# Tuning an antibody against a cyanobacterial S4 domain

The target is an RNA-binding S4 domain-containing protein from Cyanophyceae. The site in question combines loops rich in lysine and arginine with a neighbouring helix.

Target sequence: MGLCFPIFLEEKASDNMIKLDQFLKFVGIAPSGGQAKLMIIDGNVKVNGTVETRRGRKLQTTDTVTVDGRTFVVGDVI

Starting antibody Fv: VH: QVQLQESGPGLVKPSQTLSLTCSFSGFSLSTLGSGVGWIRQPSGKGLEWLAHIYHDDLKSYNPSLKSRLTISKDTSKNQVSLKITSVTAADTAVYFCARLAGPSESFDSWGQGTLVTVSS VL: DIQMTQSTSSLSASVGDRVTITCRASQSIDDELNWYQQKPGKAVKLLIYWASSLQSGVPSRFSGSGSGTDYTLTISSLQQEDFATYFCQQSWDDPWTFGQGTKLEIK

Modelled complex:
């Protein structure tokens, strides 16, 4: 898997970043896009330790997402 | 209460850099999730999103124009600037700035627009 | 790029009519759809965000609906001041894109 994603693909991955609400659905924290959006707008989600209310916040592989006391490193799960 | 106003040169010659300033009041870019965006409209045509900037300096650019666009903010002056390099007649349009509401990702308050004509 | 198509460029109606304006996205946009009103000489006005949420200060005769790729703006009883051009816009992916507009004209 690592060798299937060369340095060029990692640069393109940052250009093809996942949105925060999509990420919450992807990792199974939110059951729907509507629930993900509400969690974010209500202030229940942090990115890099800071509350994030922009549901379309684009995430880099080095970003961390904290919700329900759990912290995800974006690159570890996508 | 929220007001935005665009200022620009009116007329720009081809190949020059177009500089636009959005001055606003009634909100601050120090507020979490707030932002300002730029949208343009050629005469009799639709709207084209150009770029936006948030309170934390996070920026997005229209990919088709990205190499020519620079957006920046001055939070203390309540101003956002847009530069477009190497202009052509295709850049002739009314340019709007608008408040970007982060949670809704919508432009919820717009300026009146300023016409920029690119002509030799 | 996500294309936003408003299949009707111009629509004629009378005061009091119920009017529906449609917008189709070239892919699913998960309700990240806004509606704007533009009149000559006036600032553009946000009407609806998140497909169906009414912006503060917008009359309740305006409503939004739809999901996936197909969205609508409805004016339940058209008023004289509602004759304008209406644009849909998606904020799902860059570049954020607008429909071509639907001009609502007096019949």
């Amino acid at each position: 898997m690592g060798l299937c994603f060369p340095i060029f693909l990692e640069e393109k991955a940052s250009d093809n970043m996942i949105k925060l609400d999509q990420f919450l659905k992807f990792v199974g924290i939110a059951p729907s896009g509507g629930q993900a959006k509400l969690m974010i707008i209500d202030g229940n989600v942090k990115v890099n330790g800071t509350v994030e209310t922009r549901r379309g916040r684009k995430l880099q592989t080095t970003d961390t997402v904290t919700v329900d006391g759990r912290t995800f490193v974006v690159g570890d799960v996508i | 209460q929220v007001q935005l106003q665009e200022s620009g040169p009116g007329l720009v010659k081809p190949s020059q850099t177009l500089s636009l300033t959005c001055s606003f009041s009634g909100f601050s870019l120090s507020t979490l999730g707030s932002g300002v965006g730029w949208i343009r409209q050629p005469s009799g045509k639709g709207l084209e999103w150009l770029a936006h900037i948030y309170h934390d300096d996070l920026k997005s650019y229209n990919p088709s124009l990205k190499s020519r666009l620079t957006i920046s903010k001055d939070t203390s002056k309540n101003q956002v600037s847009l530069k477009i390099t190497s202009v052509t007649a295709a850049d002739t349009a009314v340019y709007f700035c608008a408040r970007l509401a982060g949670p809704s990702e919508s432009f919820d308050s717009w300026g009146q627009g300023t016409l920029v004509t690119v002509s030799s | 790029d996500i294309q936003m198509t408003q299949s009707t460029s111009s629509l004629s109606a009378s005061v009091g009519d119920r009017v529906t304006i449609t917008c189709r996205a070239s892919q699913s946009i998960d309700d990240e759809l806004n509606w704007y009103q533009q009149k000559p000489g006036k600032a553009v006005k946000l009407l609806i965000y998140w497909a169906s949420s009414l912006q503060s200060g917008v009359p309740s005769r305006f409503s939004g609906s739809g999901s996936g790729t197909d969205y609508t703006l409805t004016i339940s009883s058209l008023q004289q001041e509602d004759f304008a051009t209406y644009f849909c816009q998606q904020s799902w992916d860059d570049p954020w894109t607008f429909g071509q507009g639907t001009k609502l004209e007096i019949k």

All structures and outcomes here are computed predictions, untested by experiment. HC and LC mark the antibody's heavy and light chains, each numbered sequentially. The starting antibody serves as our first lead.

## 1. LC E32I

Could LC E32I boost affinity for the target? Yes, it is predicted to, and this design becomes the current lead.

The glutamate forms a salt bridge with target R55 and rests against K37, but sits near the negatively charged D21. Isoleucine simply leans on R55. The pose shifts, trading three HC hydrogen bonds for new contacts, including a salt bridge from LC D93 to target K19. Relief of charge repulsion may contribute to the gain.

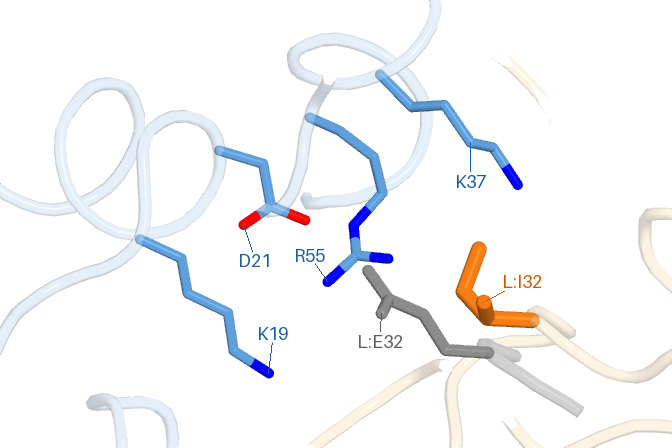
LC E32I, with the old side chain gray, the new one orange, and target K19, D21, K37 and R55 blue. The close-ups each come from a single predicted structure, whose polar contacts are dashed; the text goes by what most predictions agree on, which may be fewer bonds.

## 2. HC P103K

Suppose we swap in HC P103K. Would that be an upgrade? Yes, a large predicted upgrade, and it carries forward.

Proline only grazes target I41 and T53. Lysine lies against both and hydrogen-bonds to the I41 backbone. Its long, flexible chain seems to supply the reach that proline lacks.

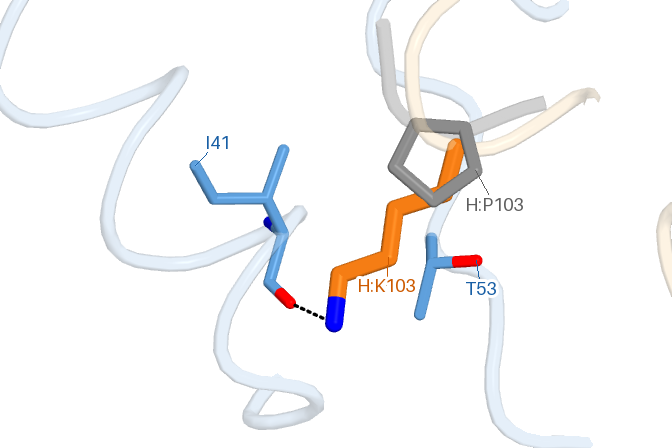
HC P103K beside target I41 and T53.

## 3. HC D56E

True or false: HC D56E binds less tightly than the current lead? True, predicted binding is far weaker.

Aspartate pairs with target R54, close to E52. Glutamate pairs with both R54 and R57, but the pose shifts and HC L58 loses its contact with R57. The extra length may disturb the fit more than another salt bridge can repay.

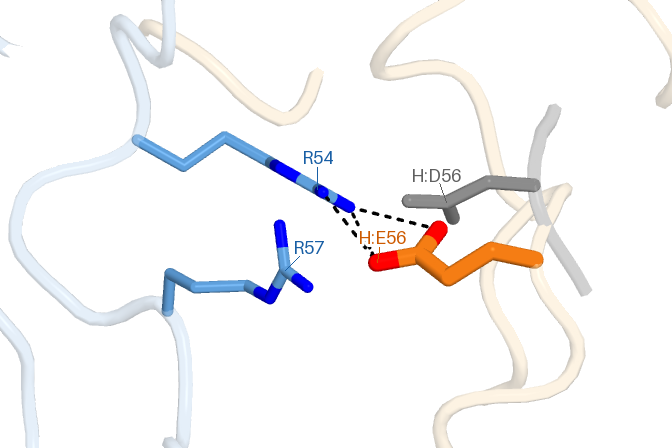
HC D56E with target R54 and R57.

## 4. HC D56I + HC E105D + LC D31T

What does HC D56I + HC E105D + LC D31T do to binding? It sharply weakens it in the model.

The antibody adopts a different pose. HC 56 trades its salt bridge with target R54 for contact with F26, HC 105 switches from target R55 to K19, and LC 31 brushes target R55 instead of K37. Losing both arginine pairings probably hurts, though no single change can be blamed.

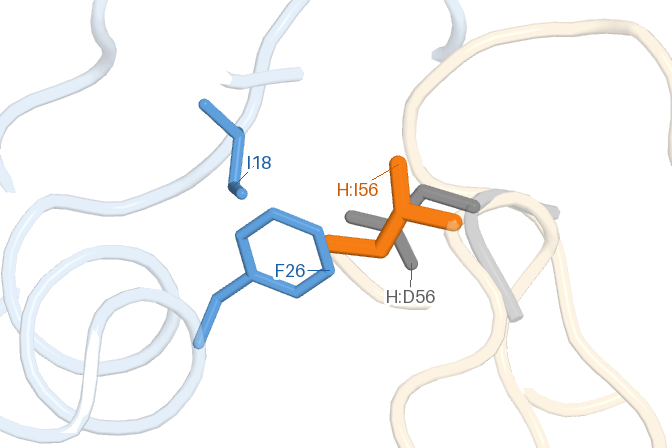
HC D56I near target I18 and F26, with the old binder laid onto the new pose.

## 5. HC L58K + LC W92F + LC D94E

How does HC L58K + LC W92F + LC D94E affect recognition of the target? Predicted recognition suffers badly.

At HC 58, a leucine resting on target R57 gives way to a positive charge beside that arginine, a plausible source of repulsion. LC F92 keeps its backbone hydrogen bonds but loses tryptophan's packing against target R55, while LC E94 still pairs with target K58.

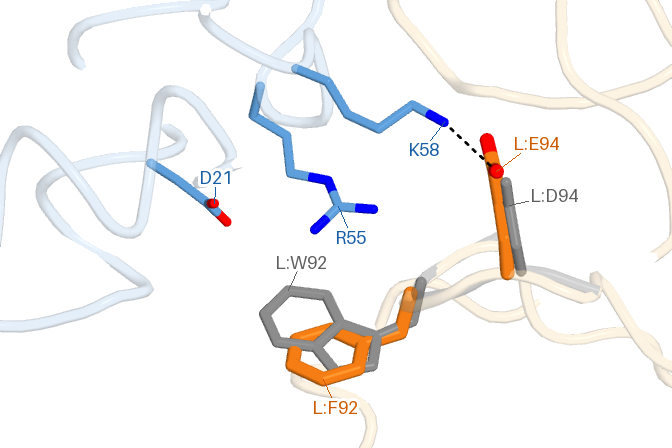
LC W92F + LC D94E with target D21, R55 and K58.

## 6. HC G102P

Could HC G102P tighten binding? No, it is expected to loosen it greatly.

Both residues only skim target T53 and R54. Elsewhere, HC L58 loses contact with target R57, and LC D30 loses its backbone hydrogen bond to target K37. Perhaps the loop needs a shape that glycine allows and proline resists.

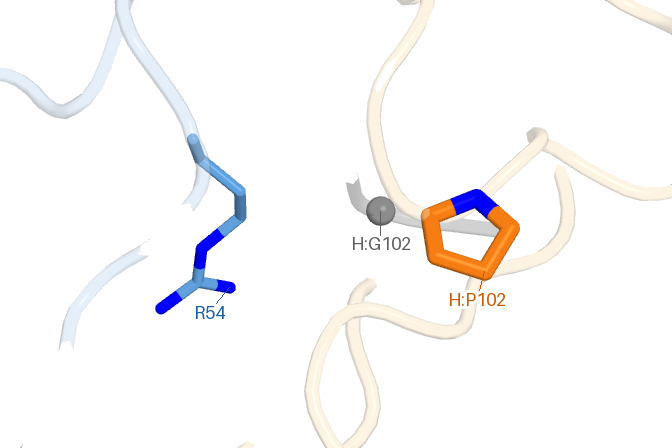
HC G102P next to target R54.

## 7. HC L58M + LC D30N + LC W92F

Would swapping in HC L58M + LC D30N + LC W92F be an upgrade? Yes, modelled binding improves, and all three changes join the current lead.

Methionine extends leucine's contact with target R57 to K58, and neighbouring HC K59 gains a backbone hydrogen bond to that same lysine. LC N30 preserves the backbone bond to target K37. LC F92 keeps its bond to target R55, but loses the packing there and the bond to K19.

Methionine is an appealing explanation, but its effect is not isolated. Since design 5 also contains LC W92F, that change alone does not settle the outcome.

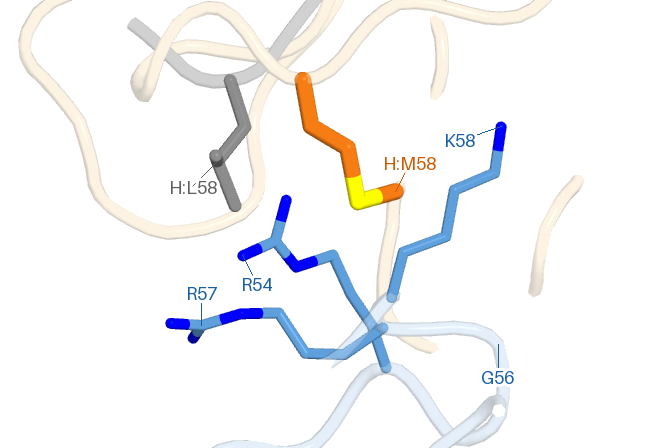
HC L58M among target R54, G56, R57 and K58.

## 8. HC E105W + LC I32Y + LC W50Y

True or false: HC E105W + LC I32Y + LC W50Y loosens the current lead's grip? True, and by a wide predicted margin.

In the lead, HC E105 pairs with target R55, LC I32 touches target K37 and R55, and LC W50 rests on target I41. The variant has no reliable pose, so lost charge pairing and crowding by the new rings are only guesses.

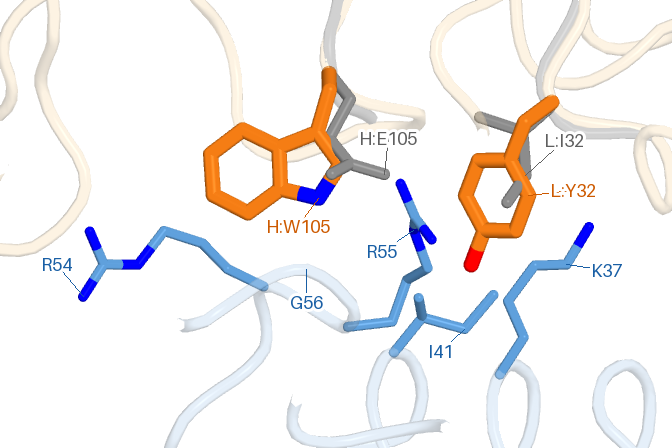
HC E105W + LC I32Y laid onto the earlier pose, near target K37, I41 and R55.

## 9. LC S91F

What does LC S91F do to binding? It greatly weakens computed binding.

The backbone hydrogen bond to target R55 survives, and HC E105 gains contact with target R54. However, HC K103 loses its hold on target I41, and HC K59 its bond to target K58. The bulky ring appears to disrupt the interface well beyond its own position.

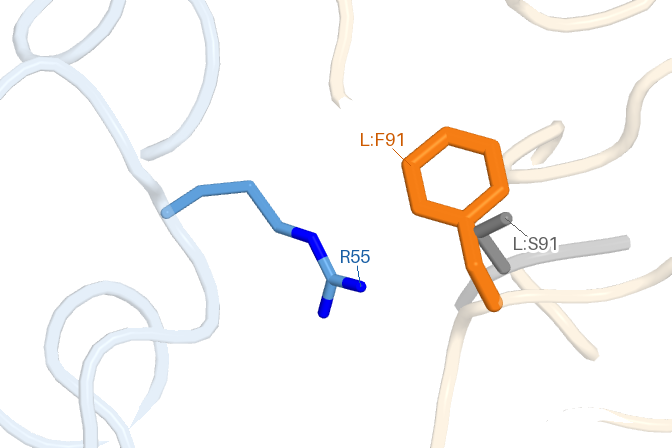
LC S91F beside target R55.

## 10. HC L32Q + HC K103P + HC E105Y

How well does HC L32Q + HC K103P + HC E105Y recognise the target? Far less well, the model predicts.

No dependable pose emerges. HC L32 hardly reaches target T50 in the lead, but the other changes undo design 2's gain and remove the acid paired with target R55, making them the likelier causes.

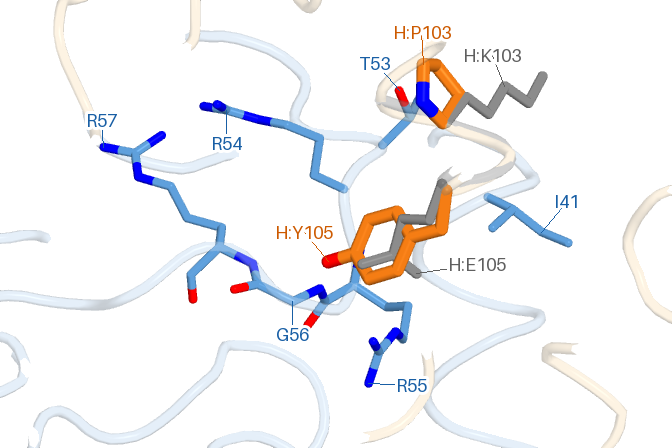
HC K103P + HC E105Y laid onto the earlier pose, near target I41, T53 and R55.

## 11. LC D94T

Could LC D94T boost binding? No, predicted binding falls.

Aspartate forms a salt bridge with target K58, whereas neutral threonine finds no lasting contact. This single change suggests that the charge pair earns its place.

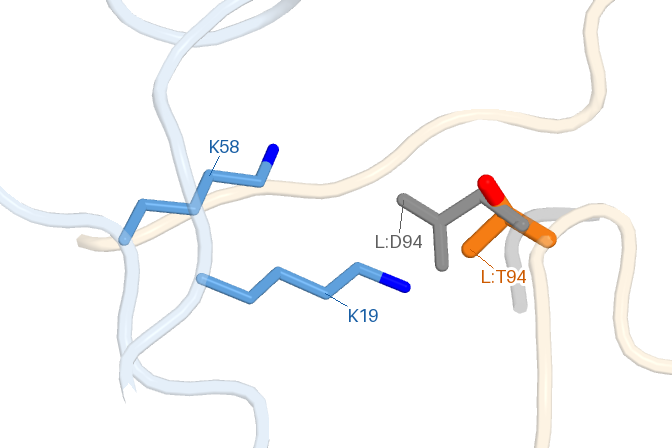
LC D94T with target K19 and K58.

## 12. HC S60L + HC K103G + LC I32L

Suppose we introduce HC S60L + HC K103G + LC I32L. Is that an upgrade? No, it is a steep predicted downgrade.

The changes remove the serine that hydrogen-bonds to target K58 and the lysine that reaches target I41, and reshape the side chain against target K37 and R55. Any of these could matter, and the new pose is too uncertain to say more.

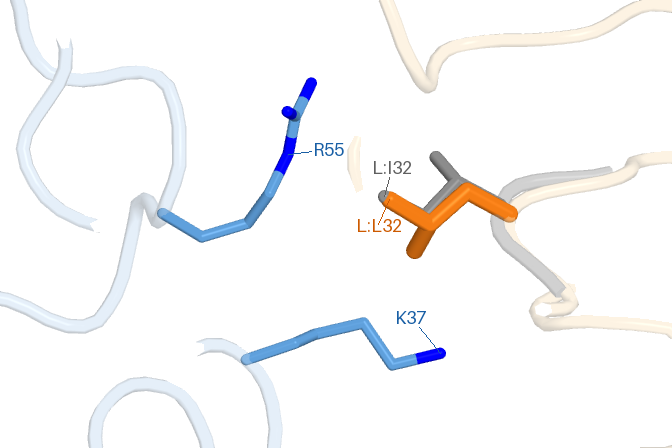
LC I32L laid onto the earlier pose, beside target K37 and R55.

## 13. HC Y54L + HC S60D + LC N30Y

True or false: HC Y54L + HC S60D + LC N30Y binds less tightly than the current lead? True, expected binding is much weaker.

The original residues contact target R54, K58 and K37, respectively. An acid near K58 sounds attractive, but this variant cannot be placed with confidence, so its contacts offer no explanation.

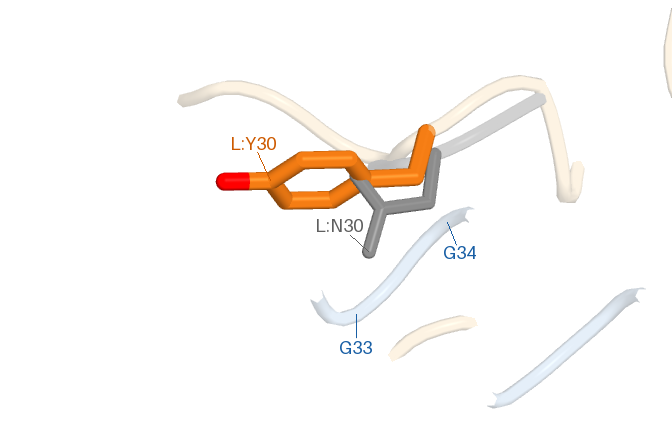
LC N30Y laid onto the earlier pose, near target G33 and G34.

## 14. HC Y54R

What happens to binding with HC Y54R? It drops steeply in the prediction.

Tyrosine lies against target R54. The new arginine instead hydrogen-bonds to the backbone of target K25 and F26, in a different pose. Repulsion between the two arginines may disfavor the original arrangement.

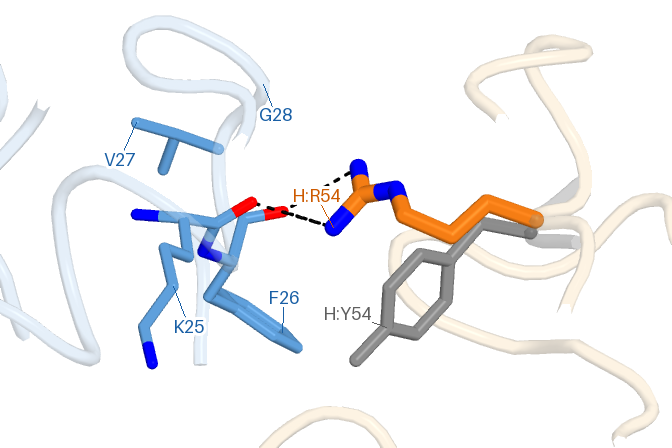
HC Y54R near target K25, F26, V27 and G28, with the old binder laid onto the new pose.

## 15. HC E105D

What is the effect of HC E105D on recognition? Modelled recognition suffers greatly.

Both acids form a salt bridge with target R55, but only glutamate also nestles against it. Aspartate is one carbon shorter, so reach and packing seem to matter alongside charge.

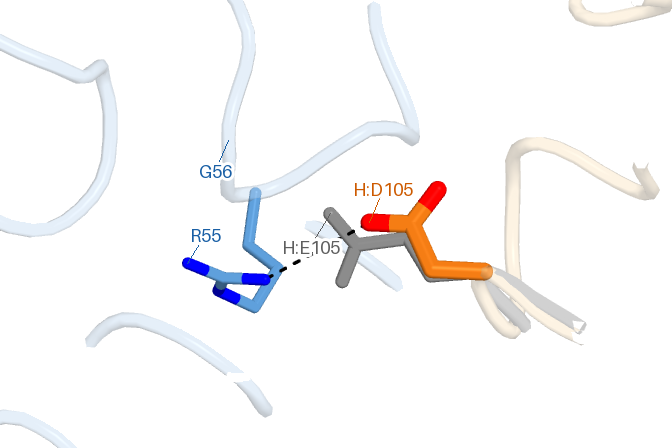
HC E105D with target R55 and G56.

## What this target wants

The best overall is design 7, carrying HC L58M + HC P103K + LC D30N + LC E32I + LC W92F. It is predicted to bind far better than the start, with a confidently modelled interface.

Final sequences: VH: QVQLQESGPGLVKPSQTLSLTCSFSGFSLSTLGSGVGWIRQPSGKGLEWLAHIYHDDMKSYNPSLKSRLTISKDTSKNQVSLKITSVTAADTAVYFCARLAGKSESFDSWGQGTLVTVSS VL: DIQMTQSTSSLSASVGDRVTITCRASQSINDILNWYQQKPGKAVKLLIYWASSLQSGVPSRFSGSGSGTDYTLTISSLQQEDFATYFCQQSFDDPWTFGQGTKLEIK

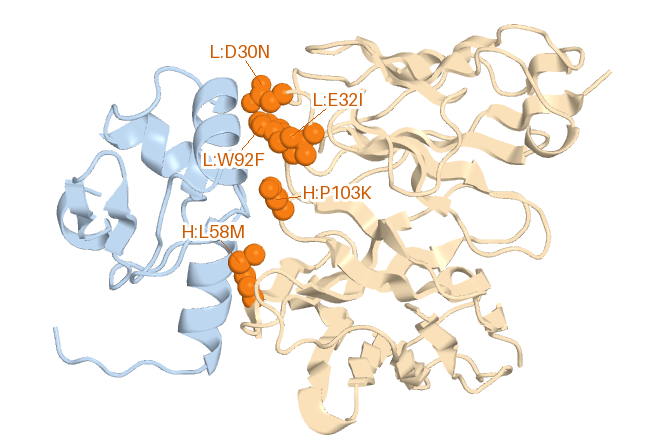
The final complex, with the target pale blue, the binder pale orange and the changed side chains as orange spheres.

The predictions favor acids matched precisely to the target's basic loops: HC D56 for R54, HC E105 for R55, LC D93 for K19 and LC D94 for K58. Length counts, with aspartate preferred at HC 56 and glutamate at HC 105.

Around those pairs, they favor uncharged packing: LC I32 against target K37 and R55, HC Y54 against target R54, and probably HC M58 against target R57 and K58. Target I41 is held by LC W50 and the long side chain of HC K103, which gives the clearest gain.

They argue against an acid at LC 32 near target D21, positive charge at HC 54 and possibly HC 58, proline at HC 102, and a bulky ring at LC 91.